A nanobody against an archaeal BrnT family toxin

The starting design was a nanobody that lay against an archaeal BrnT family toxin, with its CDR2 running along a target strand and the loop that follows. Structures and outcomes alike were computed, so each verdict reflects a predicted interface and not an experiment.

Target sequence: MPDWKNIKLLYGDNTLDHIARHRVSLSEVHNVFDGFFIPYRINVNGALRYFVLGESYGRVLVVILEPSGTNEMLLITAFDAPDSKKKLYRGKLKSE

Starting nanobody: EVQLVESGGGLVQAGGSLRLSCVASGITLSNRFLAWYRQPPGNERDWVATIYESRTHVADSVKGRFTVSRDNAKNTLYLQMNSLEPEDTATYYCWDRGRRIWGQGTLVTVSS

The predicted pose of the binder on its target:
Amino acid sequence: MPDWKNIKLLYGDNTLDHIARHRVSLSEVHNVFDGFFIPYRINVNGALRYFVLGESYGRVLVVILEPSGTNEMLLITAFDAPDSKKKLYRGKLKSE
Amino acid sequence: EVQLVESGGGLVQAGGSLRLSCVASGITLSNRFLAWYRQPPGNERDWVATIYESRTHVADSVKGRFTVSRDNAKNTLYLQMNSLEPEDTATYYCWDRGRRIWGQGTLVTVSS
Repeated sequence: MPDWKNIKLLYGDNTLDHIARHRVSLSEVHNVFDGFFIPYRINVNGALRYFVLGESYGRVLVVILEPSGTNEMLLITAFDAPDSKKKLYRGKLKSE
Repeated sequence: EVQLVESGGGLVQAGGSLRLSCVASGITLSNRFLAWYRQPPGNERDWVATIYESRTHVADSVKGRFTVSRDNAKNTLYLQMNSLEPEDTATYYCWDRGRRIWGQGTLVTVSS
């Protein structure tokens, strides 16, 4: 189980270009982990990934991570959450 | 056929330096996600450092002491280890995420 308060993001230049095509900056990704977020375990082609639902100042984002070590996460992508996930996130936030 | 072969390990006194090499065949290392891990005796394999395209990341425990780099012309990944401590004693492995392959490892022993 990762220590979500102490994760280290790993990324390359193409990672940053990729999330920029979704109009997401690295600072917005960091903001997700500074606030309330919900990590889900997902399996992609036999590999563990995390689907993280969170926000940057009201902008609800999905962040996809692949673990490289205990708390070291490769940033795969980030994008605006689809409407159903925004509703889910906002419902969970109100219960917080 | 894809292979990663580590070398450069050995016995070194605390405070010393070593450079580990990982030579690749069957793939070109440029721009790939490559990592160094280490396995101390009797312990789990731990992440040490990553190079991905032009960016590098190192574990907090080795920050300021270890540097990861890649020489594309020699198709080789390096780990420069300075100010070595006995707790750095481990078998060091290189790893390529894209092919999910490991090298055989190279043993580093740091004596006090």

Numbering is sequential along each chain, not by an antibody scheme, and residues belong to the binder unless assigned to the target.

Phe33, Trp47, Tyr52 and His57 covered a hydrophobic patch formed by target Leu10 and Leu74. Beyond the target's Tyr11–Gly12 loop, Glu53, Ser54 and Arg55 made polar contacts where target Asp13 and Asn14 begin a helix. Salt bridges joined Asp60 to target Lys8 and Arg97 to target Glu66, while Tyr37 hydrogen-bonded to the backbone of target Ser68.

(1) E53N, R55V and H57T together made the modelled interaction far weaker than that of the starting design. The original CDR2 residues had supplied hydrogen bonds to the target helix, a salt bridge to target Asp13 and a hydrogen bond to the backbone of target Tyr11, respectively. The variant could not be placed reliably, so its own contacts were unknown.

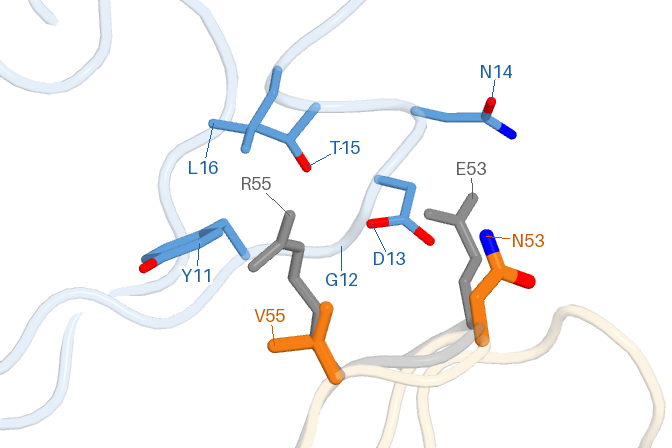
E53N and R55V overlaid on the earlier pose near target Tyr11 to Leu16, with old side chains gray, new ones orange and target residues blue. Here and below, any dashes link polar atoms that lie close in one sampled model; the text counts only contacts that most of the models share.

(2) With F33D, Y52N and H57I, predicted affinity fell steeply. Three rings that had covered the target's Leu10, Tyr11 and Leu74 were gone, and no dependable binding mode remained. Aspartate and asparagine probably suited this nonpolar surface poorly, though their effects were not separated.

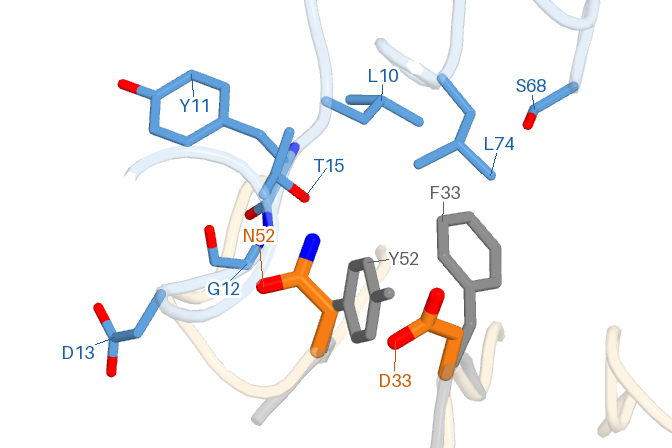
F33D and Y52N on the earlier pose, beside target Leu10, Tyr11 and Leu74.

(3) The single mutation E53T greatly weakened the modelled interaction. Glu53 had hydrogen-bonded to the backbone of target Asp13 and Asn14 and to the latter's side chain. A carboxylate suits the exposed amide groups at the start of a helix, and threonine was probably too short to substitute, although the variant's placement was uncertain.

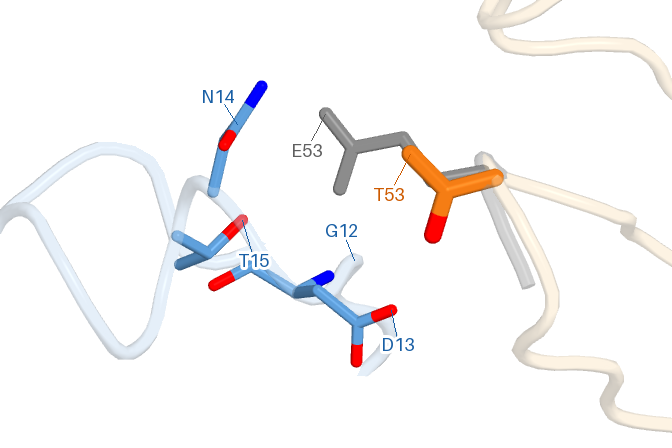
E53T on the earlier pose, near target Asp13 and Asn14.

(4) R55G, V58Y and R100D lowered predicted affinity, and the nanobody settled in a different orientation. Gly55 lacked the arginine's salt bridge to target Asp13 and its packing against the adjacent loop, while Tyr58 found no lasting partner. Asp100 paired with target Arg90 and touched target Lys94, which apparently did not make up the loss.

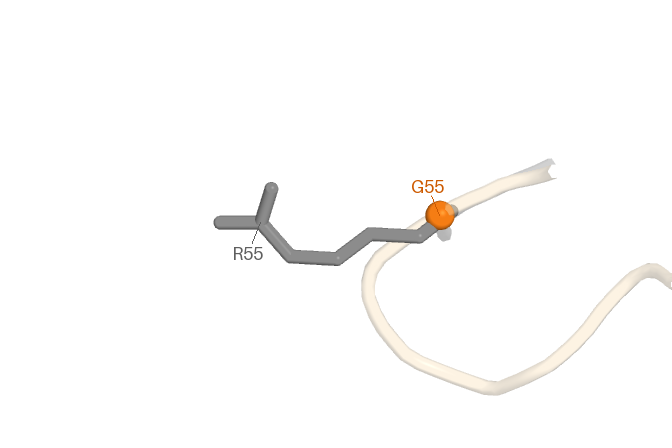
R55G, with the old binder laid onto the new pose and no target residue close enough to draw.

(5) Combining F33R, E53P and S54W caused a large fall in predicted affinity and left the complex ill-defined. A charge replaced the ring that had rested on target Leu10 and Leu74, and the side chains bonding to target Asp13 from positions 53 and 54 were removed. Any of these changes could have been responsible.

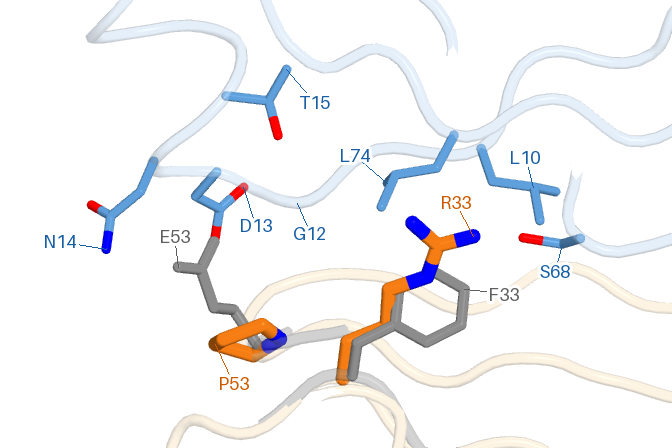
F33R and E53P on the earlier pose, with target Leu10, Asp13 and Leu74.

(6) F33M, T50F and E53S gave a much weaker modelled interaction, with no trustworthy geometry. Methionine kept position 33 nonpolar, while phenylalanine added bulk where Thr50 had grazed target Leu10. Judging from variant 3, losing the Glu53 hydrogen bonds may have been enough on its own.

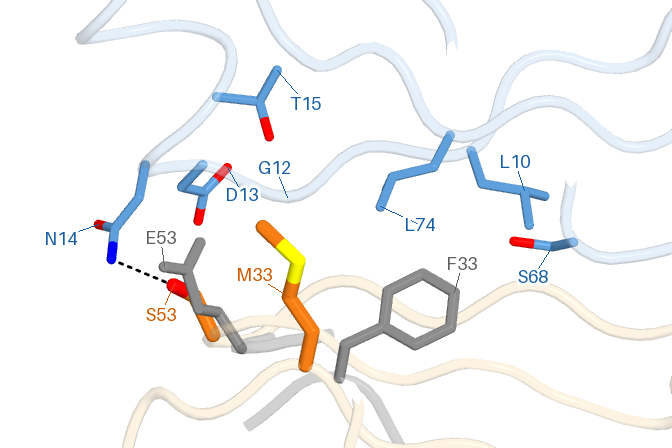
E53S and F33M, with target Leu10, Asn14 and Leu74.

(7) With F33M, Y52I and S54T, predicted affinity rose, and this variant replaced the starting design as the running best. Met33 kept the contact with target Leu74 but gave up target Leu10. Ile52 made the opposite exchange while staying against target Tyr11 and Gly12. Thr54 lost the serine's hydrogen bond to target Asp13, against which Arg55 now packed. A better fit over the two leucines is plausible, but no single mutation can be credited.

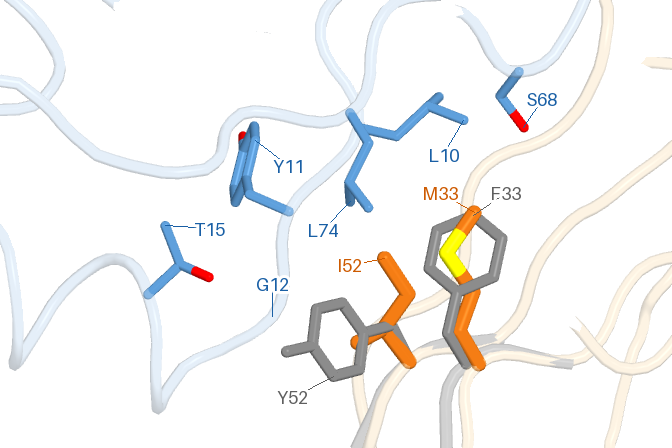
Y52I and F33M, with target Leu10, Tyr11, Gly12 and Leu74.

(8) V58A, R97L and R100G, made on the new running best, sharply reduced predicted affinity and left the nanobody's position unresolved. Val58 and Arg100 had made only glancing contacts, whereas Arg97 had paired with target Glu66 and leaned on target Leu74. Loss of that salt bridge was the likeliest cause.

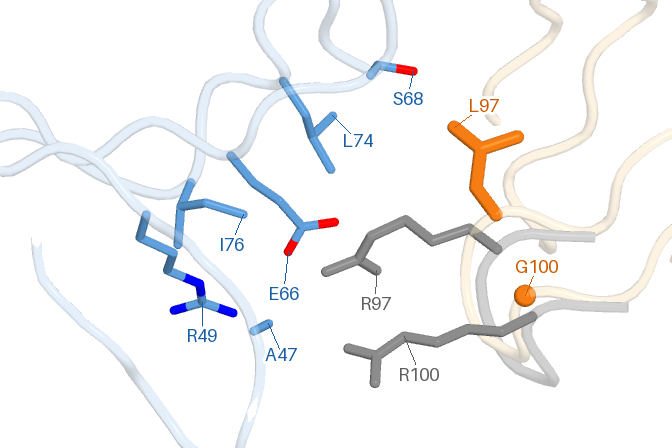
R97L and R100G on the earlier pose, near target Arg49, Glu66 and Leu74.

(9) After T50L, W95I and R97D, the modelled interaction was far weaker, and no convincing complex emerged. Thr50 had only brushed target Leu10, and Trp95 had made no persistent contact. Reversing the charge at position 97 may have repelled target Glu66, despite the positive target Arg49 nearby.

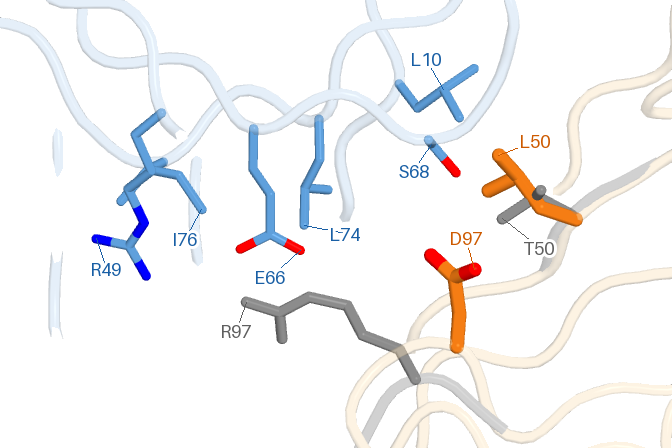
R97D and T50L on the earlier pose, with target Leu10, Arg49 and Glu66.

(10) H57W alone strengthened the modelled interaction and was carried forward into the running best. Tryptophan retained the histidine's packing against target Leu10 and Tyr11 and extended it to target Lys8, while its hydrogen bond moved from the backbone of target Tyr11 to that of target Leu9. The larger ring's coverage of the strand seems to have outweighed losses nearby, including the contact of Trp47 with target Leu10.

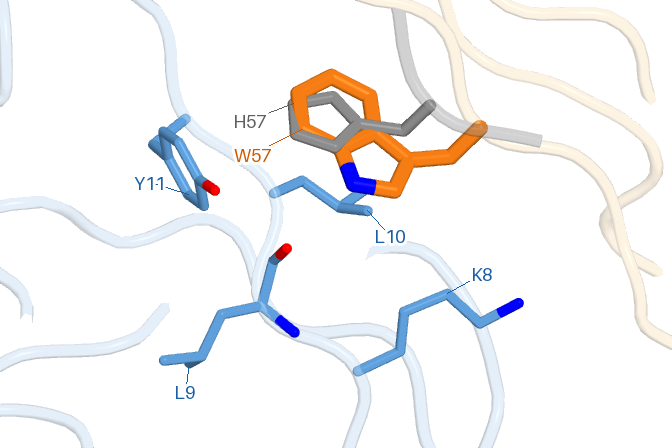
H57W beside target Lys8, Leu9, Leu10 and Tyr11.

(11) M33T, T50Y and I52N took predicted affinity far below that of the running best. Met33 had lain against target Leu74, and Thr50 and Ile52 against target Leu10. More polar side chains at 33 and 52, or crowding at 50, may have spoiled this packing, but the model was too uncertain to show it.

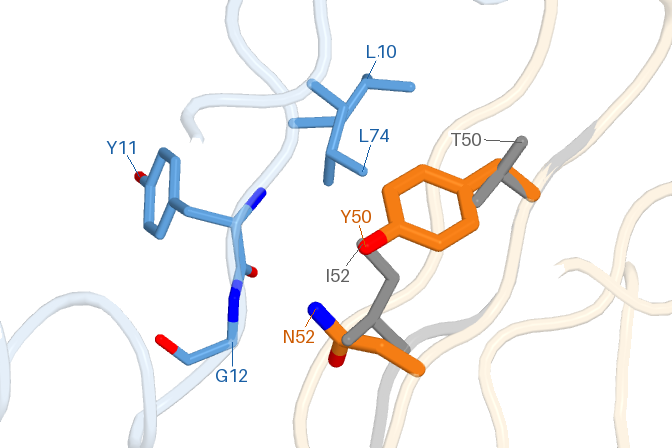
I52N and T50Y on the earlier pose, near target Leu10 and Leu74.

(12) I52F by itself produced a steep drop in predicted affinity, with no reliable placement. Isoleucine had fitted against target Leu10, Tyr11 and Gly12. Because the starting design accommodated tyrosine here, ring size alone does not explain the result. The missing hydroxyl or the changed residues at 33 and 57 may have mattered.

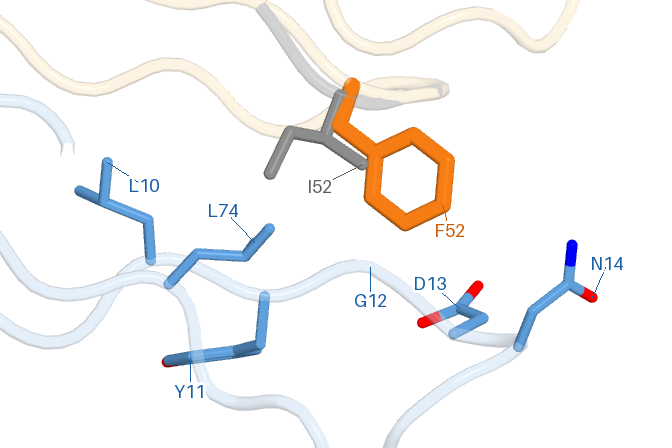
I52F on the earlier pose, with target Leu10, Tyr11 and Gly12.

(13) I52V, R55K and A59W left the modelled interaction much weaker and its geometry in doubt. Valine shortened a side chain that had reached target Leu10, lysine replaced the guanidinium paired with target Asp13, and tryptophan added bulk near target Lys8. Their contributions could not be told apart.

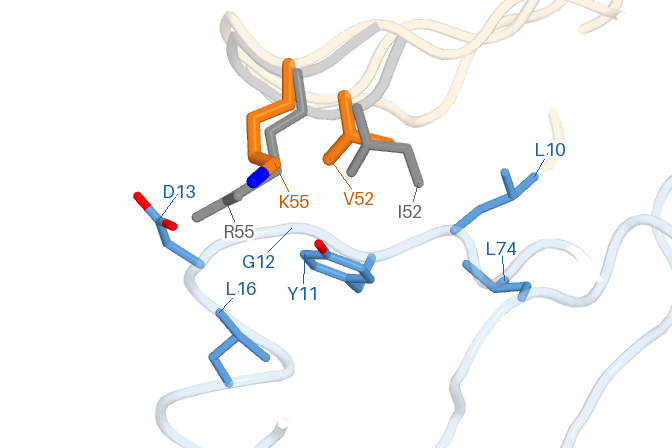
I52V and R55K on the earlier pose, near target Leu10, Tyr11 and Asp13.

(14) With I52Y, E53G and W57H, predicted affinity fell a long way. Tyr52 and His57 resumed their original contacts, but Gly53 kept none of the glutamate's hydrogen bonds to the target helix. Thr50 also lost its packing against target Leu10, and Val58 its backbone hydrogen bond to target Lys8. The fall probably reflected both the missing glutamate and the undoing of earlier gains.

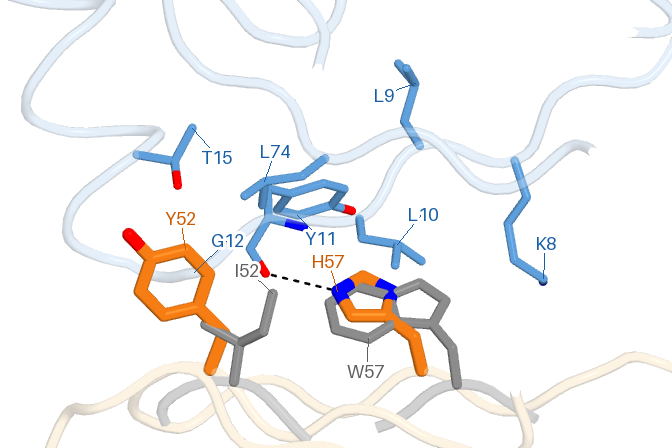
I52Y and W57H, with target Lys8 to Gly12 and Leu74.

(15) The lone mutation T50E weakened the modelled interaction severely, leaving no well-defined complex. Threonine had rested against target Leu10. Glutamate would presumably bring a longer, charged side chain onto that hydrophobic surface, where shedding its water would be costly.

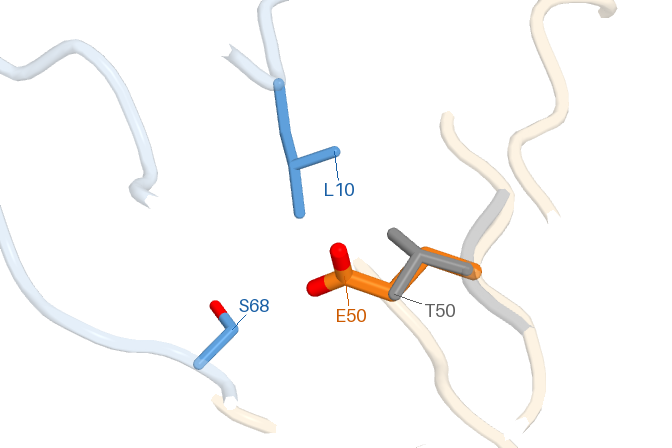
T50E on the earlier pose, near target Leu10 and Ser68.

(16) I52Y, E53Q and W57K cut predicted affinity heavily, and the new contacts could not be established. The variant gave up both the isoleucine against target Leu10 and the indole along the target strand. Glutamine kept the length of Glu53 without its charge, but the accompanying mutations obscured whether that mattered.

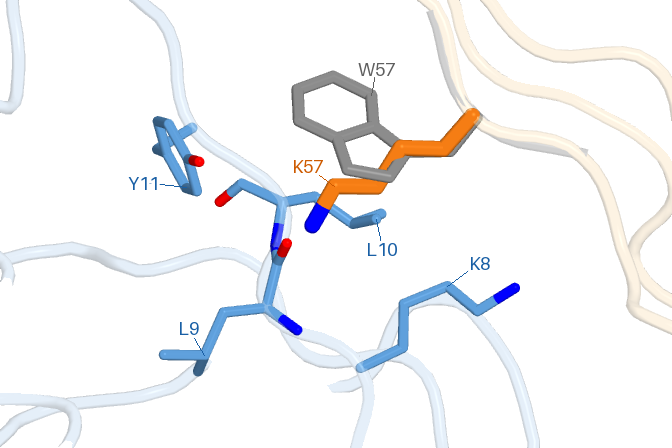
W57K on the earlier pose, beside target Lys8 to Tyr11.

The best design overall was variant 10, carrying F33M, Y52I, S54T and H57W. Its interface was modelled with confidence, and its predicted affinity was far above that of the starting design.

Final nanobody: EVQLVESGGGLVQAGGSLRLSCVASGITLSNRMLAWYRQPPGNERDWVATIIETRTWVADSVKGRFTVSRDNAKNTLYLQMNSLEPEDTATYYCWDRGRRIWGQGTLVTVSS

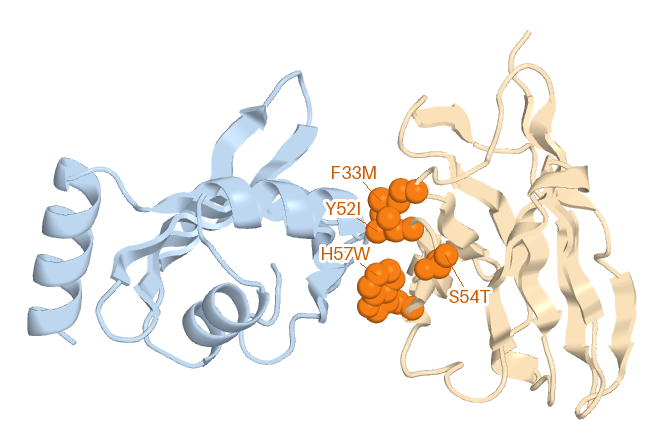
The final complex, with the target pale blue, the binder pale orange and side chains that differ from the start as orange spheres.

Against this target, the predictions favor a CDR2 that follows the target chain from Lys8 to Asn14. Single mutations give the firmest evidence: tryptophan at 57 to cover the strand and bond to its backbone, glutamate at 53 to meet the start of the helix, and isoleucine at 52 with a small, uncharged threonine at 50 over target Leu10.

Support is less direct for a nonpolar side chain at 33 against target Leu74, and for Arg55 and Arg97 opposite target Asp13 and Glu66, since these changed only in combination. Tyr37, Trp47 and Asp60 supplied framework contacts but were never varied. The predictions argue against shortening Glu53, putting charge on the leucine patch, giving up those two arginines, or assuming that any hydrophobic residue will fit at position 52.